Researcher: The site on the twitching motility protein PilT mixes nonpolar side chains with acidic and basic ones, so a binder has to cover greasy surface while accommodating the charges beside it. Our binder is an 82-residue minibinder.

Target sequence: MRYLLDTHILLWYLADPSKLKKAVNKLLRDTDNEIYFSAVSIQEIAIKRRLDRDDYAFEPRIIADVAQNEVGFLPLSVTIEHSSCYYELPKVKHRDPFDLMLMAQAIYEGMVLVTNDEAILTQFIDLPEYLLSNRG

Starting binder: SEELMEAMRKLIEKYDELDEDQRERVFNFMRLARGVAKYLGDKELLELYDEFENNLDDAEKVKKYMKKVLKHLKKKGYSKYI

The predicted pose of the binder on its target:
Amino acid sequence: MRYLLDTHILLWYLADPSKLKKAVNKLLRDTDNEIYFSAVSIQEIAIKRRLDRDDYAFEPRIIADVAQNEVGFLPLSVTIEHSSCYYELPKVKHRDPFDLMLMAQAIYEGMVLVTNDEAILTQFIDLPEYLLSNRG
Amino acid sequence: SEELMEAMRKLIEKYDELDEDQRERVFNFMRLARGVAKYLGDKELLELYDEFENNLDDAEKVKKYMKKVLKHLKKKGYSKYI
Repeated sequence: MRYLLDTHILLWYLADPSKLKKAVNKLLRDTDNEIYFSAVSIQEIAIKRRLDRDDYAFEPRIIADVAQNEVGFLPLSVTIEHSSCYYELPKVKHRDPFDLMLMAQAIYEGMVLVTNDEAILTQFIDLPEYLLSNRG
Repeated sequence: SEELMEAMRKLIEKYDELDEDQRERVFNFMRLARGVAKYLGDKELLELYDEFENNLDDAEKVKKYMKKVLKHLKKKGYSKYI
């Protein structure tokens, strides 16, 4: 299976996996799965660290290096096709562009987005084949 | 973060009793520590990680080197990168 991690899932797996359900932790360790992390998530981390809110600890270059070179996760670039797919998403009330871009990438690439975001899980409930919830 | 450091200290102390999920959590922490060492050019921390990785079949040595890595991270104030 090909999975795309949202930003929280990526960071929790690396730094605080107690935030992940046991089934999600097992899935991310299973070598039969291909686990992707997006450049969108690295940009979100960079933005948060630049803002320096709440003593934000994550350094985006360290996170990307460890995810790829130590853990064996696969990097996913942002393409014109991913950006264009954003327009084709079902219309939703929640408009966080990072969350929606990750959803567009998952749909375009035929990946399953792993997320803890209630808004994404609720608003895209009709597309369950592209979603795996950490919530419950 | 300092909370992650303390959580890891507790897990490392009971290393022999950890289940598979807890072992992977400690190993992910060690991978983060290596990432910090590479980013900052900390050769001493890289050597400590190498000793850990080269002794994975000896539980006493694994525990010893994980403690040394954690101590080094605290001494250098590297919690701001994790």

Modeller: Every structure here is computed, and each verdict on binding comes from a prediction about the interface, not a measurement. The binder meets the target mainly through its second helix and its C-terminal loop.

Researcher: Binder K80, in that loop, hydrogen-bonds through its backbone to target R49. What does K80N do?

Modeller: It is predicted to be tolerated, with no real gain, so the starting design stays. N80 keeps the bond, presumably because a backbone contact asks little of the side chain.

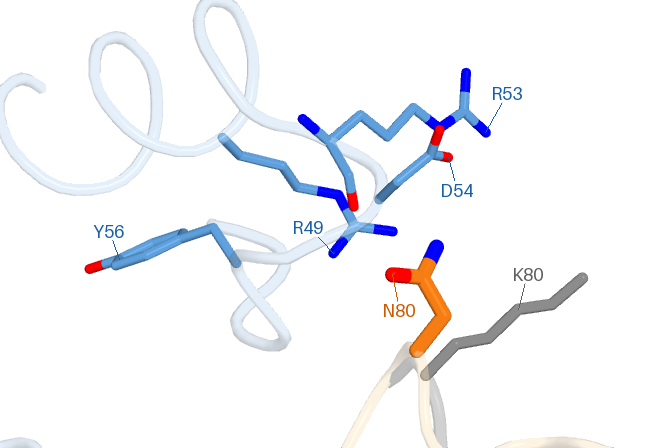
K80N beside target R49, R53, D54 and Y56, with the old side chain gray, the new one orange and target residues blue. In every panel, a dashed line is a polar contact in that particular model; some don't hold up in repeat predictions, and the text doesn't count them.

Researcher: On the second helix, R25 forms a salt bridge with target D16 and rests against P17. What about R25W?

Modeller: The modelled interaction gets stronger, and this variant becomes the current lead. W25 lies across target A15, D16 and P17 and hydrogen-bonds to the A15 backbone. A broad ring with its own NH donor seems worth more here than the salt bridge.

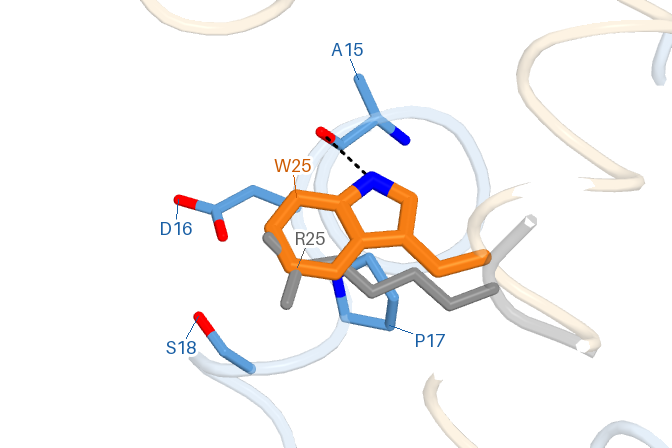
R25W with target A15, D16, P17 and S18.

Researcher: Binder K38 pairs with target D65. How does K38R fare?

Modeller: That substitution is predicted to be advantageous and is carried forward. R38 bridges both D65 and E70, probably because its wide guanidinium group can span neighbouring carboxylates. The gain comes despite binder N28 and R34 losing some packing against L14 and E70, respectively.

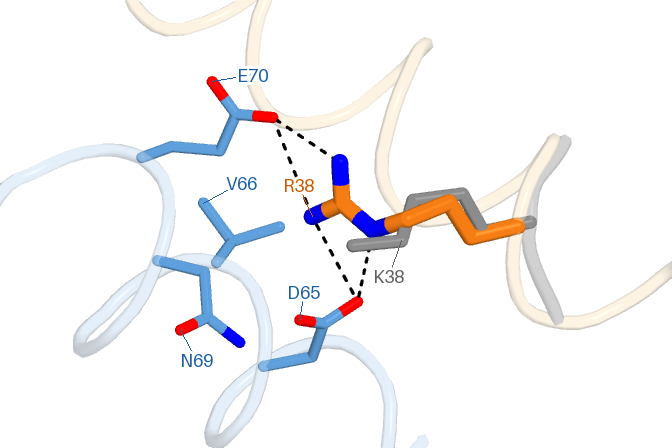
K38R with target D65, V66, N69 and E70.

Researcher: N28 hydrogen-bonds to the backbone of target Y13. And with N28Q?

Modeller: The modelled interface is about as good as before, so the current lead stands. Q28 touches target L14 and bonds to its backbone instead. W25 gains contact with S18 but loses its A15 bond, and binder E20 and D21 lose their salt bridges to R29. The gains and losses may cancel.

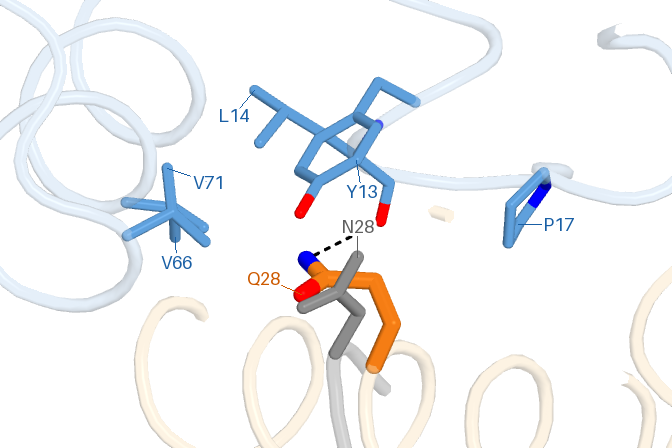
N28Q with target Y13, L14, P17, V66 and V71.

Researcher: W25 covers target A15 through P17. What happens with W25Q?

Modeller: The modelled interaction gets weaker, and tryptophan stays. Q25 touches only P17, suggesting that a slender amide cannot replace the ring. The binder's tail also loses backbone bonds to target A57 and E59.

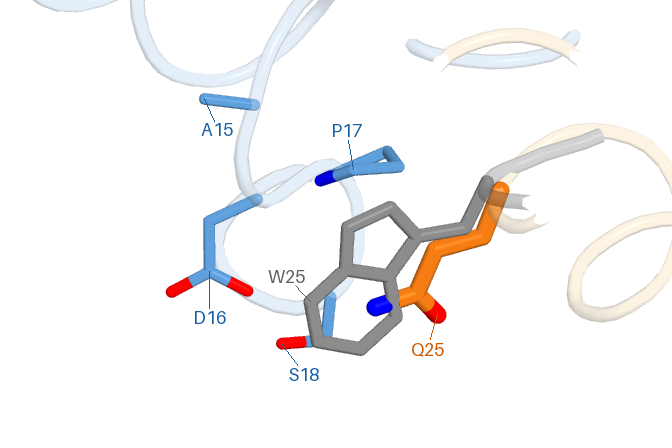
W25Q with target A15, D16, P17 and S18.

Researcher: Consider D21Y, R34V and R38E together. The old residues all form salt bridges: D21 with target R29, R34 with E70, and R38 with D65 and E70.

Modeller: The combination is predicted to be severely damaging and is dropped. No reliable bound arrangement emerges. Putting glutamate opposite D65 and E70 plausibly causes repulsion, but the blame cannot be assigned to any one substitution.

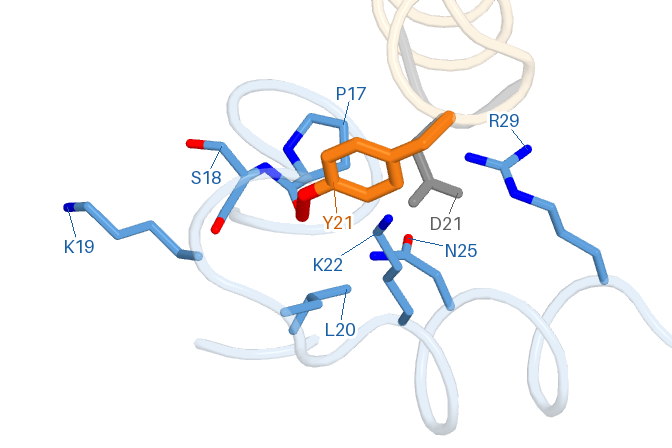
D21Y, one of this variant's substitutions, near target P17, K22, N25 and R29.

Researcher: What of E20D, E24Q and V36E? E20 pairs with target R29, E24 leans on R29, and V36 touches I62.

Modeller: The modelled interface deteriorates sharply, leaving no trustworthy placement of the binder, so none is kept. A charge against nonpolar I62 could be costly, though this variant does not isolate that effect.

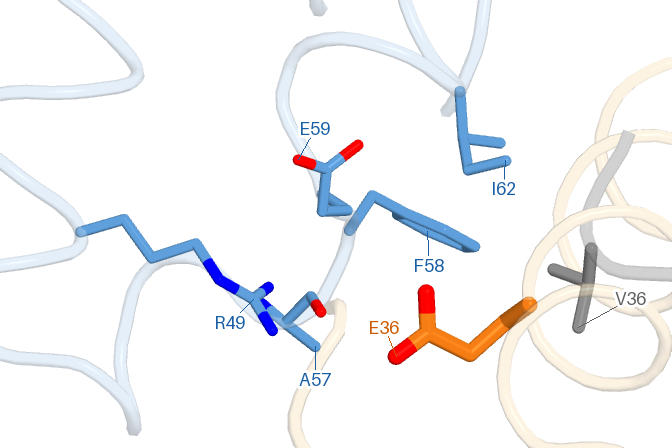
V36E, one of this variant's substitutions, near target R49, A57, F58, E59 and I62.

Researcher: Binder Y81 sits against target I62 and shares a backbone hydrogen bond with E59. What does Y81L do?

Modeller: It is predicted to be harmless, without displacing the current lead. L81 keeps the backbone bond and nestles against E59 and I62, so the aromatic ring looks dispensable.

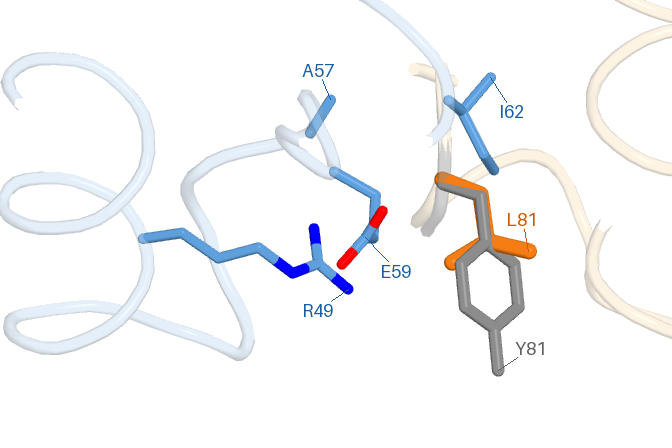
Y81L with target R49, A57, E59 and I62.

Researcher: D21E lengthens the acid that pairs with target R29. Does that matter?

Modeller: The modelled interaction is essentially unchanged, and D21 stays. E21 touches target K22 instead, while binder Y39 loses its hydrogen bond to R61. The pairing of position 21 with R29 appears optional.

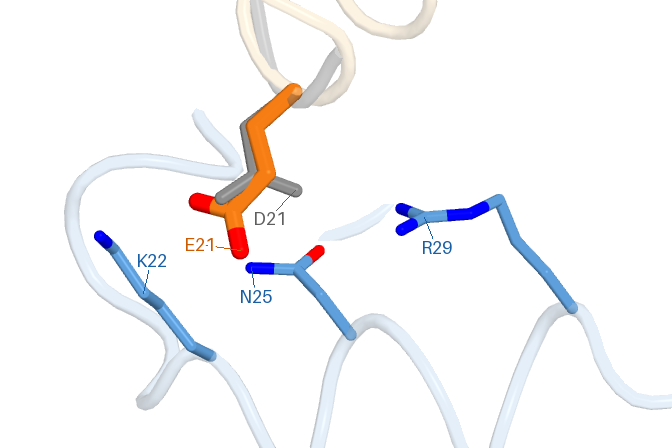
D21E with target K22, N25 and R29.

Researcher: Y39 lies against target E59, R61 and I62 and hydrogen-bonds to R61. How about Y39R?

Modeller: This one is predicted to be harmful, so Y39 remains. R39 gains a salt bridge to E59 but puts positive charge close to R61, and binder Y81 loses its backbone bond to E59. A neutral ring probably suits this mixed-charge patch better.

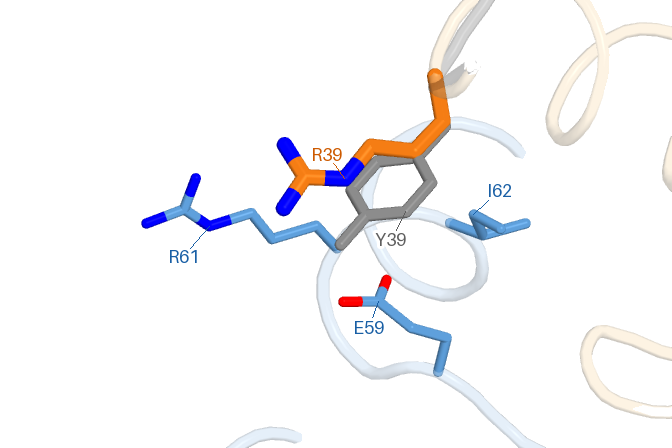
Y39R with target E59, R61 and I62.

Researcher: W25R restores the original residue where tryptophan contacts target A15, D16 and P17. What follows?

Modeller: The modelled interface deteriorates, and the reversal is not kept. R25 recovers the D16 salt bridge and still touches P17, but gives up the packing and hydrogen bond at A15. Charge pairing again seems the poorer bargain.

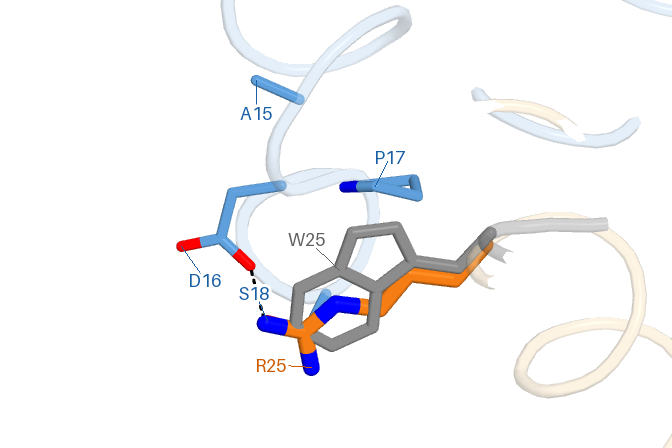
W25R with target A15, D16, P17 and S18.

Researcher: Take K14P, R31K and Y81L. Binder K14 has no lasting target contact, R31 rests on target E70, and Y81 meets E59 and I62.

Modeller: Together they are predicted to be tolerated, and the current lead is unchanged. P14 stays clear of the target, K31 still rests on E70, and L81 keeps both partners. Proline usually strains a helix, so this is no evidence that it is safe for the fold.

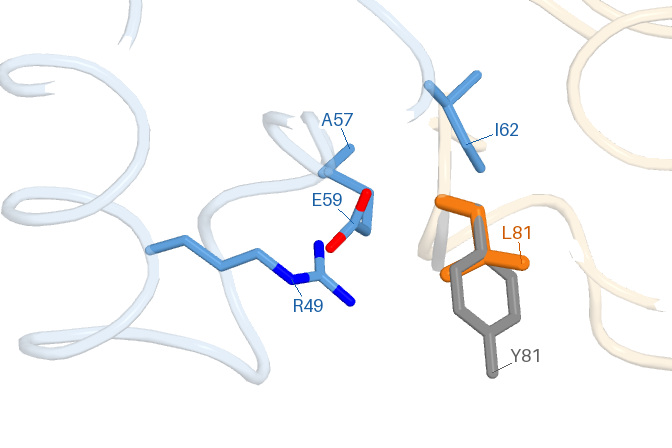
Y81L, one of this variant's substitutions, with target R49, A57, E59 and I62.

Researcher: L32 sits among target L14, A15 and V66. What is the effect of L32A?

Modeller: It is predicted to be very damaging, and leucine stays. The binder no longer settles into a credible position. Alanine is probably too short to fill this hydrophobic patch, which suggests that L32 is an anchor.

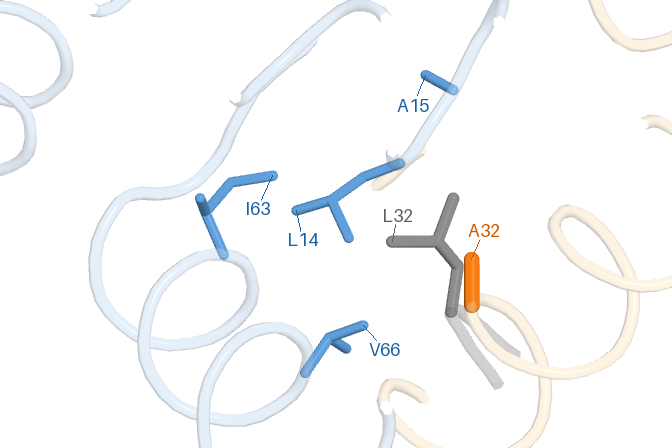
L32A with target L14, A15, I63 and V66.

Researcher: Y49, on the binder's third helix, only grazes target E70. And Y49N?

Modeller: The modelled interaction holds about level, so the current lead stands. N49 makes no persistent target contact, and there was apparently little to lose.

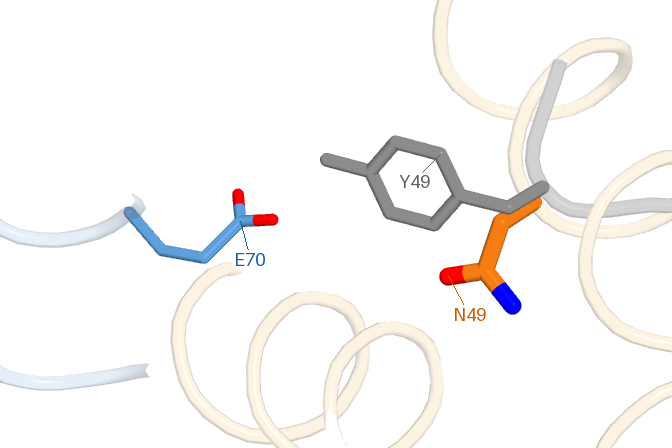
Y49N with target E70.

Researcher: R38 bridges target D65 and E70. What does R38H bring?

Modeller: The modelled interaction gets much weaker, and R38 is retained. H38 just brushes D65, and both bridges are gone. Shorter and mostly uncharged, histidine likely lacks what arginine, and to a lesser degree lysine, offers these acids.

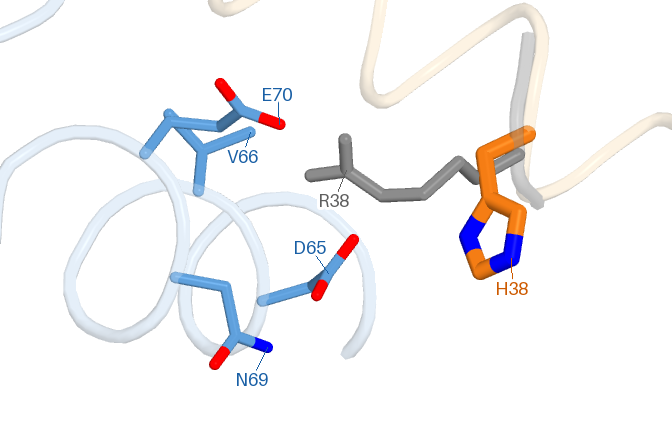
R38H with target D65, V66, N69 and E70.

Researcher: W25Y puts a different aromatic where tryptophan covers target A15 through P17. How does it compare?

Modeller: It is predicted to be harmful, so W25 stays. Y25 touches D16 and P17 but misses A15, and hydrogen bonds from binder Y39 and Y81 also disappear. Arginine, glutamine and tyrosine all fail to engage A15, pointing to the indole's shape and NH as the likely advantage.

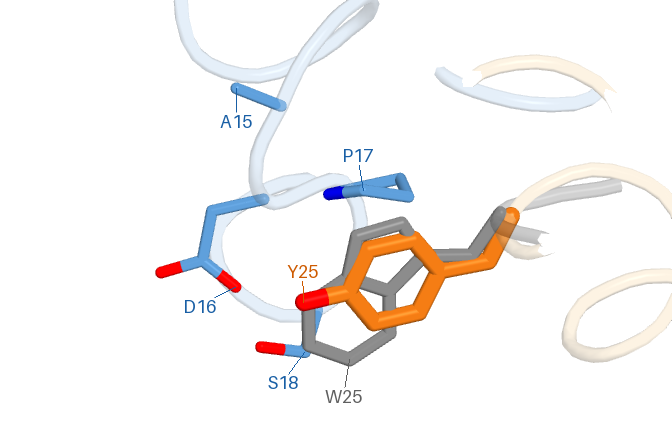
W25Y with target A15, D16, P17 and S18.

Researcher: V36 touches target I62. What about V36N?

Modeller: The modelled interface deteriorates drastically, with no dependable complex, and valine is kept. A polar amide probably suits I62 poorly, though it might also disturb the binder's own packing. This fits the earlier result with V36E without proving its cause.

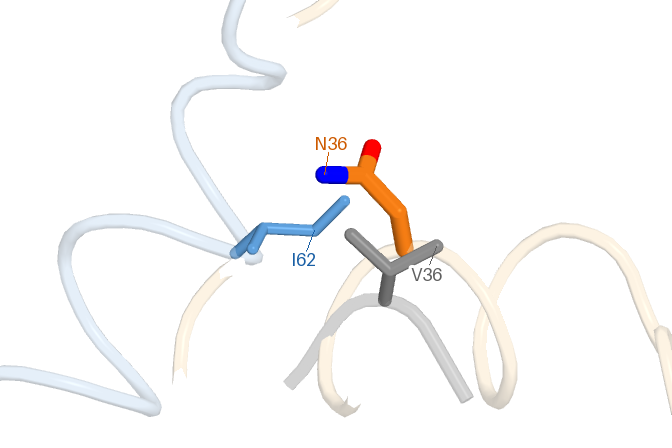
V36N with target I62.

Researcher: Binder E24 leans on target R29. What does E24F do?

Modeller: It is predicted to be helpful and gives a new current lead. F24 keeps the R29 contact and reaches target Y13 and P17, likely covering nonpolar surface that glutamate left open. Binder Y81 also gains a backbone bond to A57, a distant change that the local contacts do not explain.

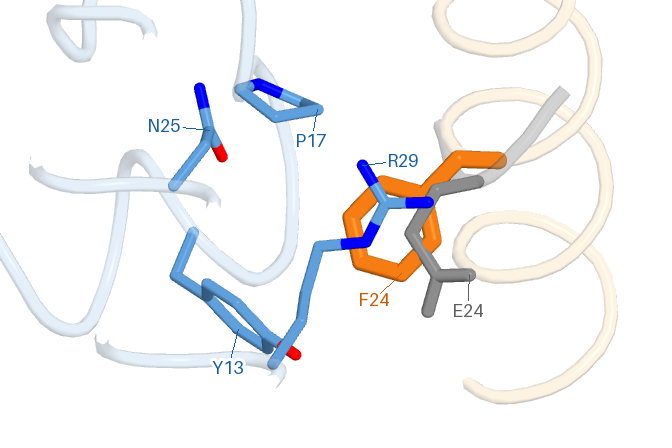
E24F with target Y13, P17, N25 and R29.

Researcher: Now N28Q, R31K and Y81L together. N28 bonds to the target's Y13 backbone, R31 rests on E70, and Y81 touches E59 and I62 while bonding backbone to backbone with A57 and E59.

Modeller: The modelled interface improves, and all three are carried forward. Q28 keeps the Y13 bond, K31 stays on E70, and L81 keeps its backbone bonds and the I62 contact. W25 adds contact with S18, while D21 loses its bridge to R29. These small shifts do not clearly explain the gain. Each substitution appeared in a neutral variant before F24 was present, and none can take the credit alone.

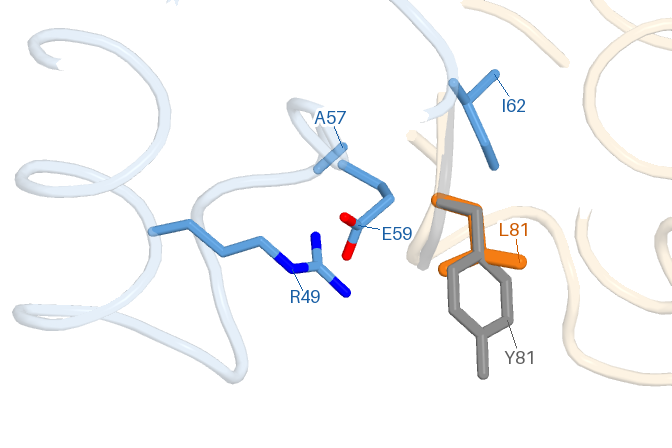
Y81L, one of this variant's substitutions, with target R49, A57, E59 and I62.

Researcher: Which design comes out best overall?

Modeller: That last variant, carrying E24F, R25W, N28Q, R31K, K38R and Y81L. Its interface is modelled with confidence and is predicted to be far better than the starting one.

Final binder: SEELMEAMRKLIEKYDELDEDQRFWVFQFMKLARGVARYLGDKELLELYDEFENNLDDAEKVKKYMKKVLKHLKKKGYSKLI

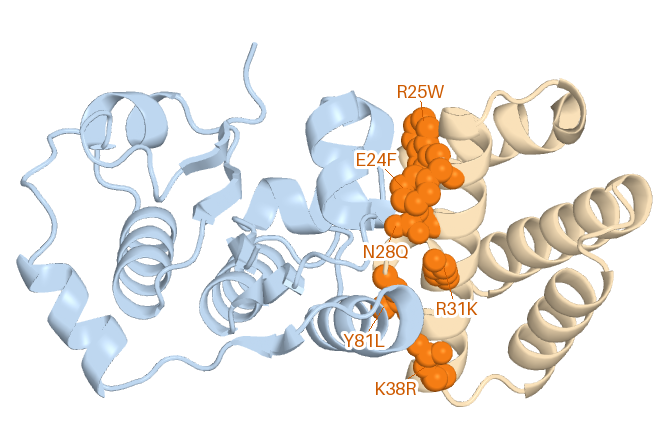
The final complex, with the target pale blue, the binder pale orange and side chains that differ from the start as orange spheres.

Researcher: So what does this target want from a binder?

Modeller: The predictions favor a helix with nonpolar side chains at its centre: L32 against target L14, A15 and V66, and V36 against I62. Toward one end they favor large aromatics, with F24 on target Y13, P17 and R29, and W25 covering A15 through S18 while bonding to the A15 backbone. Toward the other they favor arginine at 38 for target D65 and E70, and neutral Y39 beside E59 and R61. Binder R34 also pairs with E70, though its contribution is never isolated. The tail holds target R49, A57 and E59 largely through backbone bonds, and positions 21, 28, 49, 80 and 81 accept the alternatives tried.

The predictions argue against shrinking L32, making position 36 polar, replacing W25 even with tyrosine, removing the long positive side chain at 38, or placing a positive charge at 39 beside target R61.